Mutations in a minibinder directed at a carbohydrate-binding protein

A tyrosine on one of the target's strands offers a binder a broad aromatic face, with an isoleucine two positions before it and a lysine just after. The target is a carbohydrate-binding protein from the Terrabacteria group, possibly a single domain of it, and the binder has 83 residues. All structures and effects on binding described here are computed, and none is measured.

Target sequence: MVPTTYEAELGTVNRAIIYKSGKASNGAYVGGIDYSDSYVDFYVDAPAAGTYTMTIRYANGTGENSTHLLGYNGGPWQTVTYPPTEGWGKFATITVPGINLNAGQNIIRLNKGSTGYAELDCISFDF

Starting binder sequence: RLSQDVLYAAQRIPGVAIVPEDDGRVAFYADSDEAALALRRVFIDHGVLTPHAAREVFALAHENPDPEGRPRISEEVIERYRQ

Structure prediction before any mutation:
Amino acid sequence: MVPTTYEAELGTVNRAIIYKSGKASNGAYVGGIDYSDSYVDFYVDAPAAGTYTMTIRYANGTGENSTHLLGYNGGPWQTVTYPPTEGWGKFATITVPGINLNAGQNIIRLNKGSTGYAELDCISFDF
Amino acid sequence: RLSQDVLYAAQRIPGVAIVPEDDGRVAFYADSDEAALALRRVFIDHGVLTPHAAREVFALAHENPDPEGRPRISEEVIERYRQ
Repeated sequence: MVPTTYEAELGTVNRAIIYKSGKASNGAYVGGIDYSDSYVDFYVDAPAAGTYTMTIRYANGTGENSTHLLGYNGGPWQTVTYPPTEGWGKFATITVPGINLNAGQNIIRLNKGSTGYAELDCISFDF
Repeated sequence: RLSQDVLYAAQRIPGVAIVPEDDGRVAFYADSDEAALALRRVFIDHGVLTPHAAREVFALAHENPDPEGRPRISEEVIERYRQ
């Protein structure tokens, strides 16, 4: 099974930095998601309306849990928690179940959360 | 340390790459002469380097490119020439 992957650096990157790295999917990732208006928007094209599980590839060099706020399709914000990784630019994955998408285009935002900091490499769905 | 406004301006330049280094600093690579000139202007406009220091830094980068022939400007070099 090959998941459909959306690279963070190919989305809309607001008040954050695109870094180049051979460790990142497609050679780049987004860091500096440090301010309340720092975010990445992913443009996800779903084959059918339904409930999906999102996988996030991220880095968290803080040594503690960090958060983002997840928002999509005009729904409520929800907190995503990122356990620490081996360091900045060193990626791991988490999954977020229960992602209700429309058929066609969906805009999924990962925004600076209330706790800590995290970097974003990509998200993926098993469509 | 470079301000985030400098990083935002630099990343908007086509052909400029920002690469993180192990010490938490960054290096800049420029893929063309046009990208290098635009990056130099960013450093001057944001007060990172004087025009004279900027000419020295970019001359050094052209004399010592990365293995792929791209000029490389590190934060370490920028700090050295700020004085």

The binder initially meets the target through Q4, L7, Y8 and Q11 on its first helix and through I18 and P20 on its first strand. Each design mutates one binder residue in the best design so far and is compared with it.

The first design makes I18A. Binder I18 rests against target Y19 and shares a backbone hydrogen bond with target K20. The mutant is predicted to bind far more weakly, and it cannot be placed reliably on the target. Alanine keeps the backbone groups, so the likely cause is the loss of nonpolar bulk against the tyrosine.

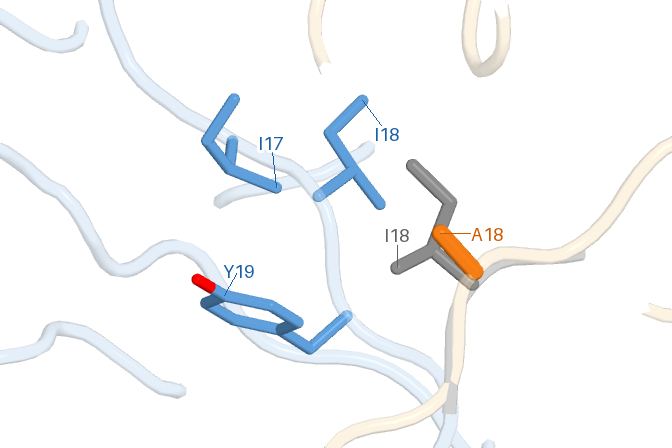
Binder I18A beside target I17, I18 and Y19, with the old side chain gray, the new one orange and target residues blue. Each close-up shows one of several predicted models, with close polar atoms joined by dashes; only those that persist from model to model count as bonds in the text.

Q11V replaces a glutamine that hydrogen bonds to the backbone of target A16 and I18 and touches target I17. Predicted binding is much weaker, with no trustworthy bound arrangement. Valine is shorter and has no polar group, so it presumably leaves those backbone sites without a partner.

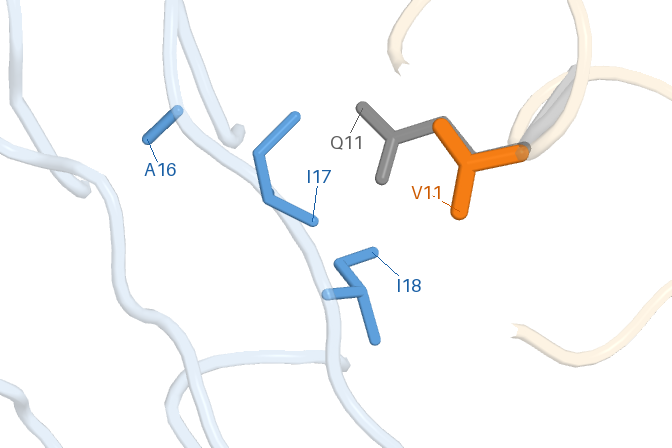
Binder Q11V with target A16, I17 and I18.

P20W changes a strand proline whose only contact is target Y19. This design is predicted to bind more tightly and becomes the best design so far. The tryptophan touches target Y19, Y29 and W88 and makes a backbone hydrogen bond with target K20. Elsewhere, binder Y8 gains a hydrogen bond to the backbone of target R15, and binder V19 meets target K20. The large ring probably suits this aromatic patch, and replacing proline also frees a backbone NH for strand pairing.

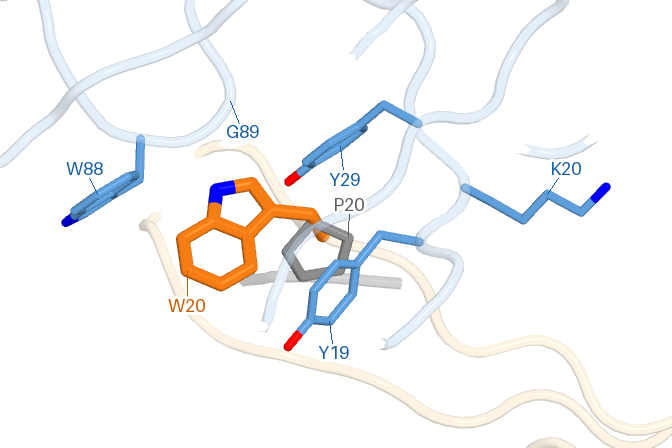
Binder P20W with target Y19, K20, Y29, W88 and G89.

Y8T alters the helix tyrosine, which lies against target R15, A16 and I17 in addition to making that hydrogen bond. The mutant is expected to bind far more weakly, and its position on the target is uncertain. Threonine may be too short to cover these residues, and its branching is poorly suited to a helix.

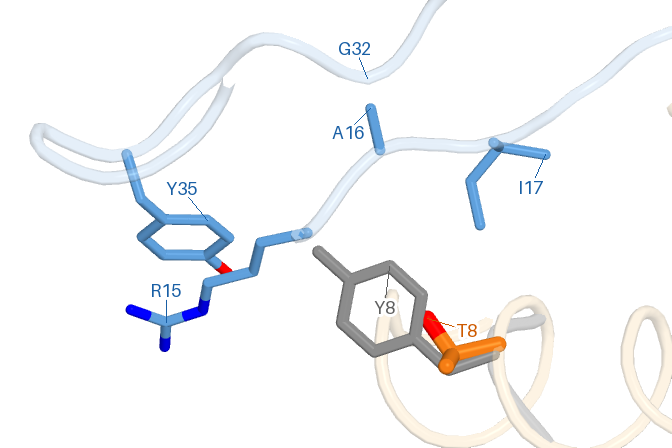
Binder Y8T with target R15, A16, I17, G32 and Y35.

Q4N shortens a glutamine that hydrogen bonds to target D34. Predicted binding is about the same, and Q4 stays. Asparagine bonds to both D34 and Y35 of the target, which suggests that either amide serves at this end of the helix.

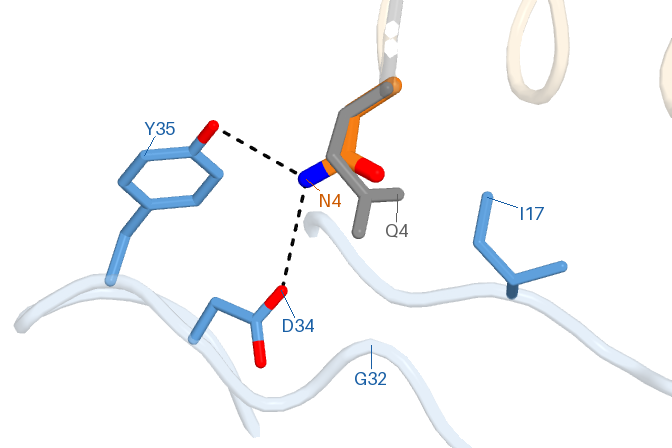
Binder Q4N with target I17, G32, D34 and Y35.

L7F enlarges a leucine that leans on target I17. The design is predicted to bind more weakly and is set aside. Phenylalanine still touches I17, but binder V19 loses target K20, and binder W20 loses both target Y29 and its backbone bond to K20. The rigid ring may shift the binder enough to loosen its strand.

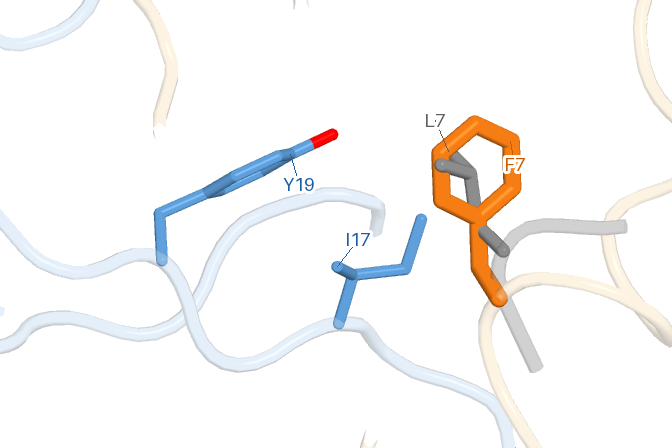
Binder L7F with target I17 and Y19.

I18V trims one carbon from the binder isoleucine that contacts target Y19 and pairs with the backbone of target K20. The prediction is for much weaker binding, without a dependable model of the complex. Valine is well suited to strands, so this result and the alanine one together suggest that the full length of the side chain matters.

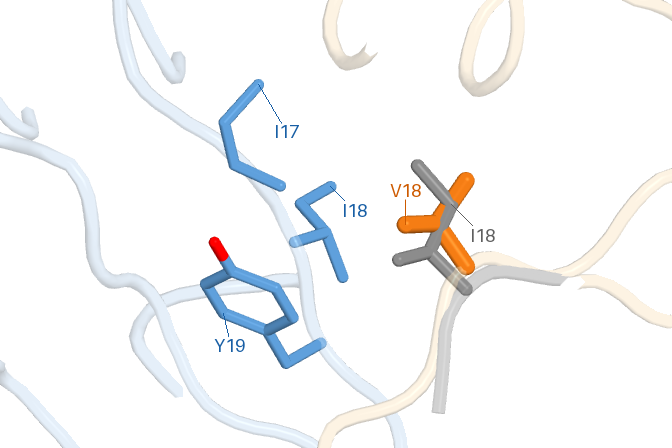
Binder I18V with target I17, I18 and Y19.

Y8D puts an acid in place of the tyrosine that spans target R15, A16 and I17. This mutant is predicted to bind far more weakly, and where it would sit is unclear. Although target R15 is positively charged, a short carboxylate is probably a poor cover for the nonpolar surface beside it.

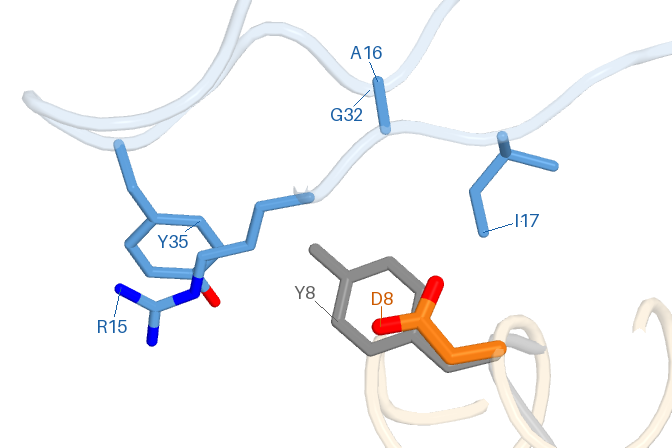
Binder Y8D with target R15, A16, I17, G32 and Y35.

Y8L exchanges the same tyrosine, with its three contacts and its bond to the target R15 backbone, for leucine. Tighter binding is predicted, and the mutation is carried forward alongside P20W. Leucine touches the same three target residues without the hydrogen bond. The position thus appears to need nonpolar reach, which threonine and aspartate lack, although the contacts do not explain why leucine outdoes tyrosine.

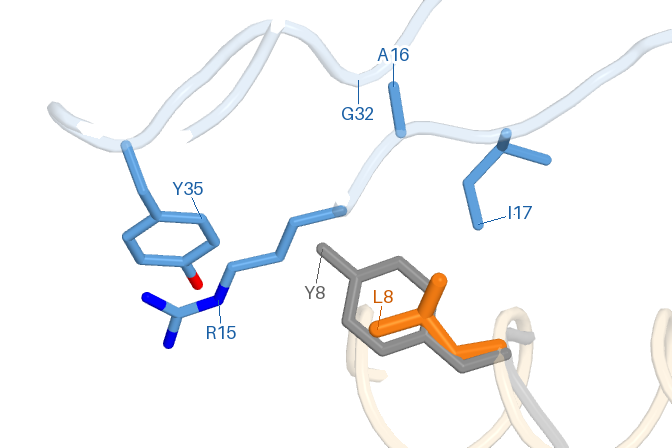
Binder Y8L with target R15, A16, I17, G32 and Y35.

Q11T substitutes a small polar residue for the glutamine that touches target I17 and bonds to the backbone of target A16 and I18. It is predicted to bind much more weakly, with no reliable placement. Threonine can form hydrogen bonds, but like valine it is short and branched, and it probably cannot reach the target backbone.

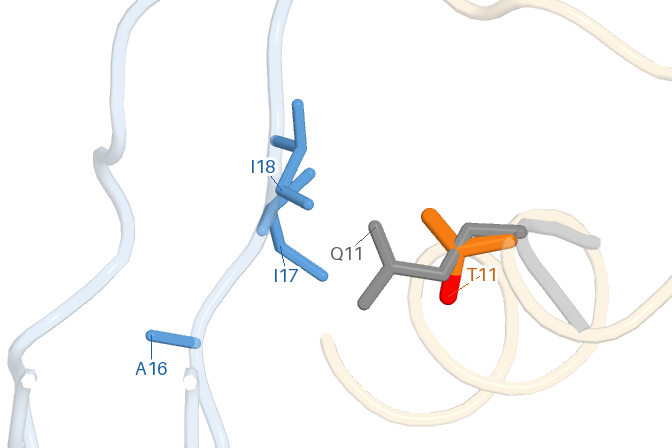
Binder Q11T with target A16, I17 and I18.

W20I replaces the tryptophan that contacts target Y19, Y29 and W88 and pairs with target K20. The design is predicted to bind more weakly, so W20 remains. Isoleucine retains Y19, Y29 and the backbone bond but misses W88. The value of tryptophan therefore seems to lie partly in a ring large enough to span all three aromatics.

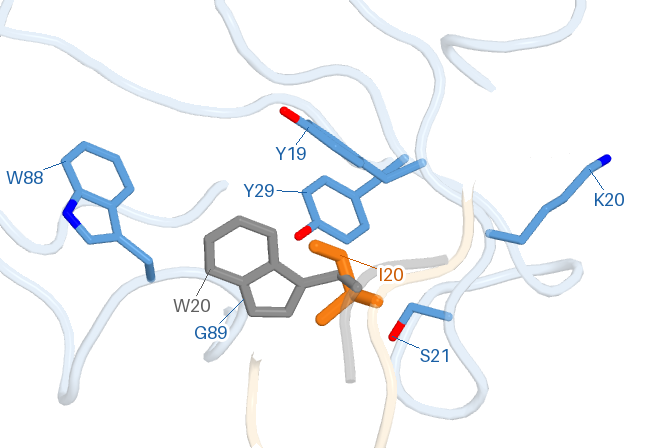
Binder W20I with target Y19, K20, S21, Y29, W88 and G89.

V19W enlarges the strand valine that touches target K20. The mutant is predicted to bind more tightly and takes over as the best design so far. Tryptophan keeps the K20 contact and extends to target S21. Its flat ring plausibly covers more of the lysine's hydrocarbon stem and of the adjoining loop.

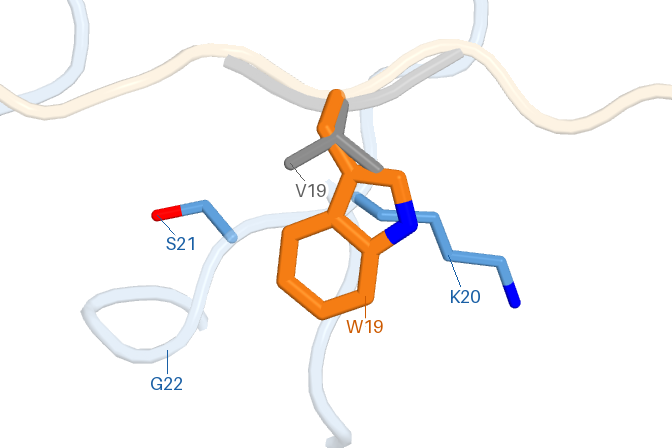
Binder V19W with target K20, S21 and G22.

H62Y changes a histidine in the binder's third helix that has no persistent contact with the target. Predicted binding is essentially unchanged, and the mutation is not kept. The tyrosine also stays clear of the interface, which likely explains the result.

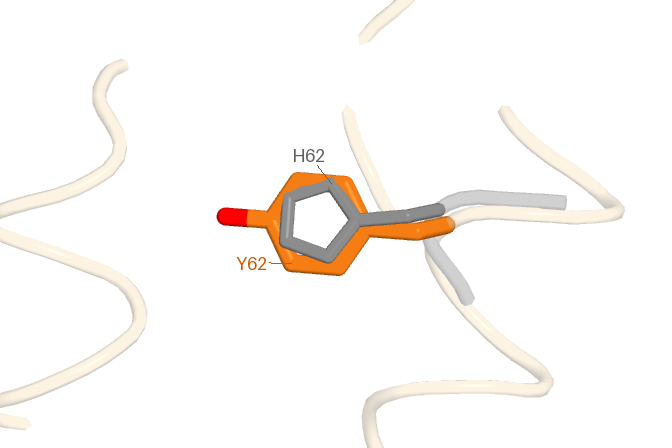
Binder H62Y, with no target residue close enough to be drawn.

V77T adds polarity in the fourth helix, where the valine makes no lasting target contact. The design is expected to bind about as tightly as before, and V77 stays. Threonine is similar in shape and likewise does not engage the target.

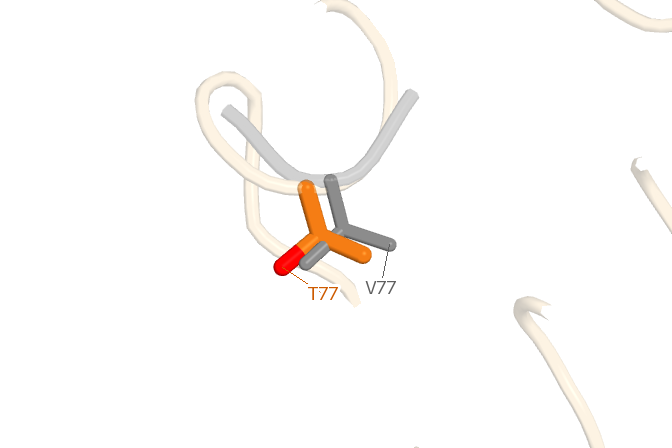
Binder V77T, with no target residue close enough to be drawn.

L7F is now made in the binder carrying Y8L+V19W+P20W, where L7 still meets target I17. Once again the prediction is for weaker binding, and leucine is retained. Phenylalanine keeps the I17 contact, and this time no losses appear elsewhere. The contacts do not account for the drop, so loosening of the strand cannot be the whole explanation, and the ring may simply fit less well.

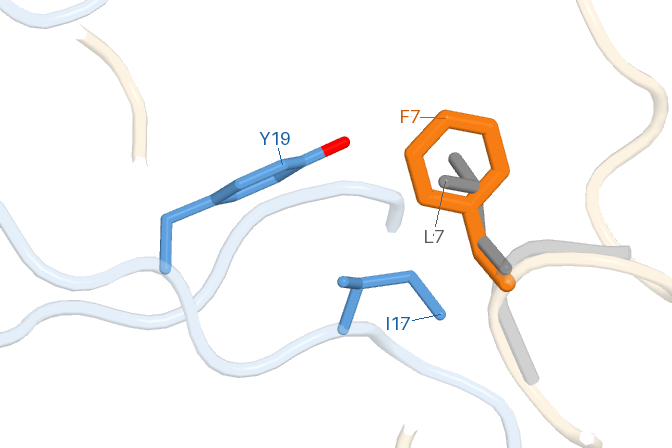
Binder L7F with target I17 and Y19.

D22E lengthens a loop aspartate that forms a salt bridge with target K23. Predicted binding hardly differs, and D22 stays. Glutamate makes no stable target contact, suggesting that this peripheral charge pair contributes little.

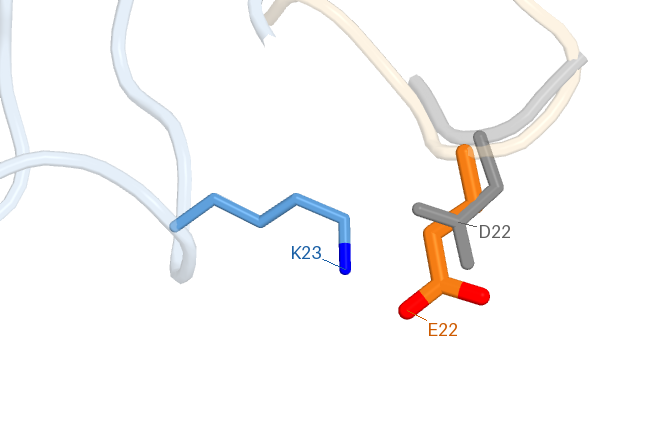
Binder D22E with target K23.

The best design overall carries Y8L+V19W+P20W. It is predicted to bind far more tightly than the starting design, and its interface is modelled with confidence.

Final binder sequence: RLSQDVLLAAQRIPGVAIWWEDDGRVAFYADSDEAALALRRVFIDHGVLTPHAAREVFALAHENPDPEGRPRISEEVIERYRQ

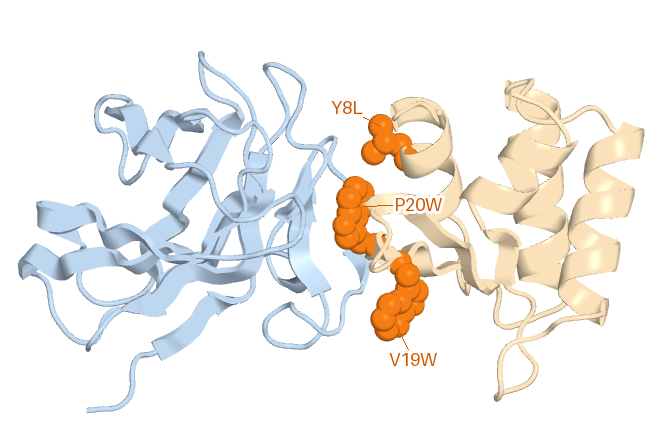
The whole final complex, with the target pale blue, the binder pale orange and side chains that differ from the start shown as orange spheres.

The predictions favor a binder that pairs a strand with the target backbone at K20 and lays a helix over target I17. On the strand, they favor isoleucine at binder position 18 against target Y19, tryptophan at 19 against target K20 and S21, and tryptophan at 20 across target Y19, Y29 and W88. On the helix, they favor leucines at 7 and 8, which both cover target I17, and glutamine at 11, whose long amide side chain reaches the backbone of target A16 and I18.

Binder position 4 accepts either amide, and the mutations tried at 22, 62 and 77 make little predicted difference. The changes to avoid are smaller side chains at binder positions 18 and 20, short branched residues at 11, short polar or acidic ones at 8, and phenylalanine at 7.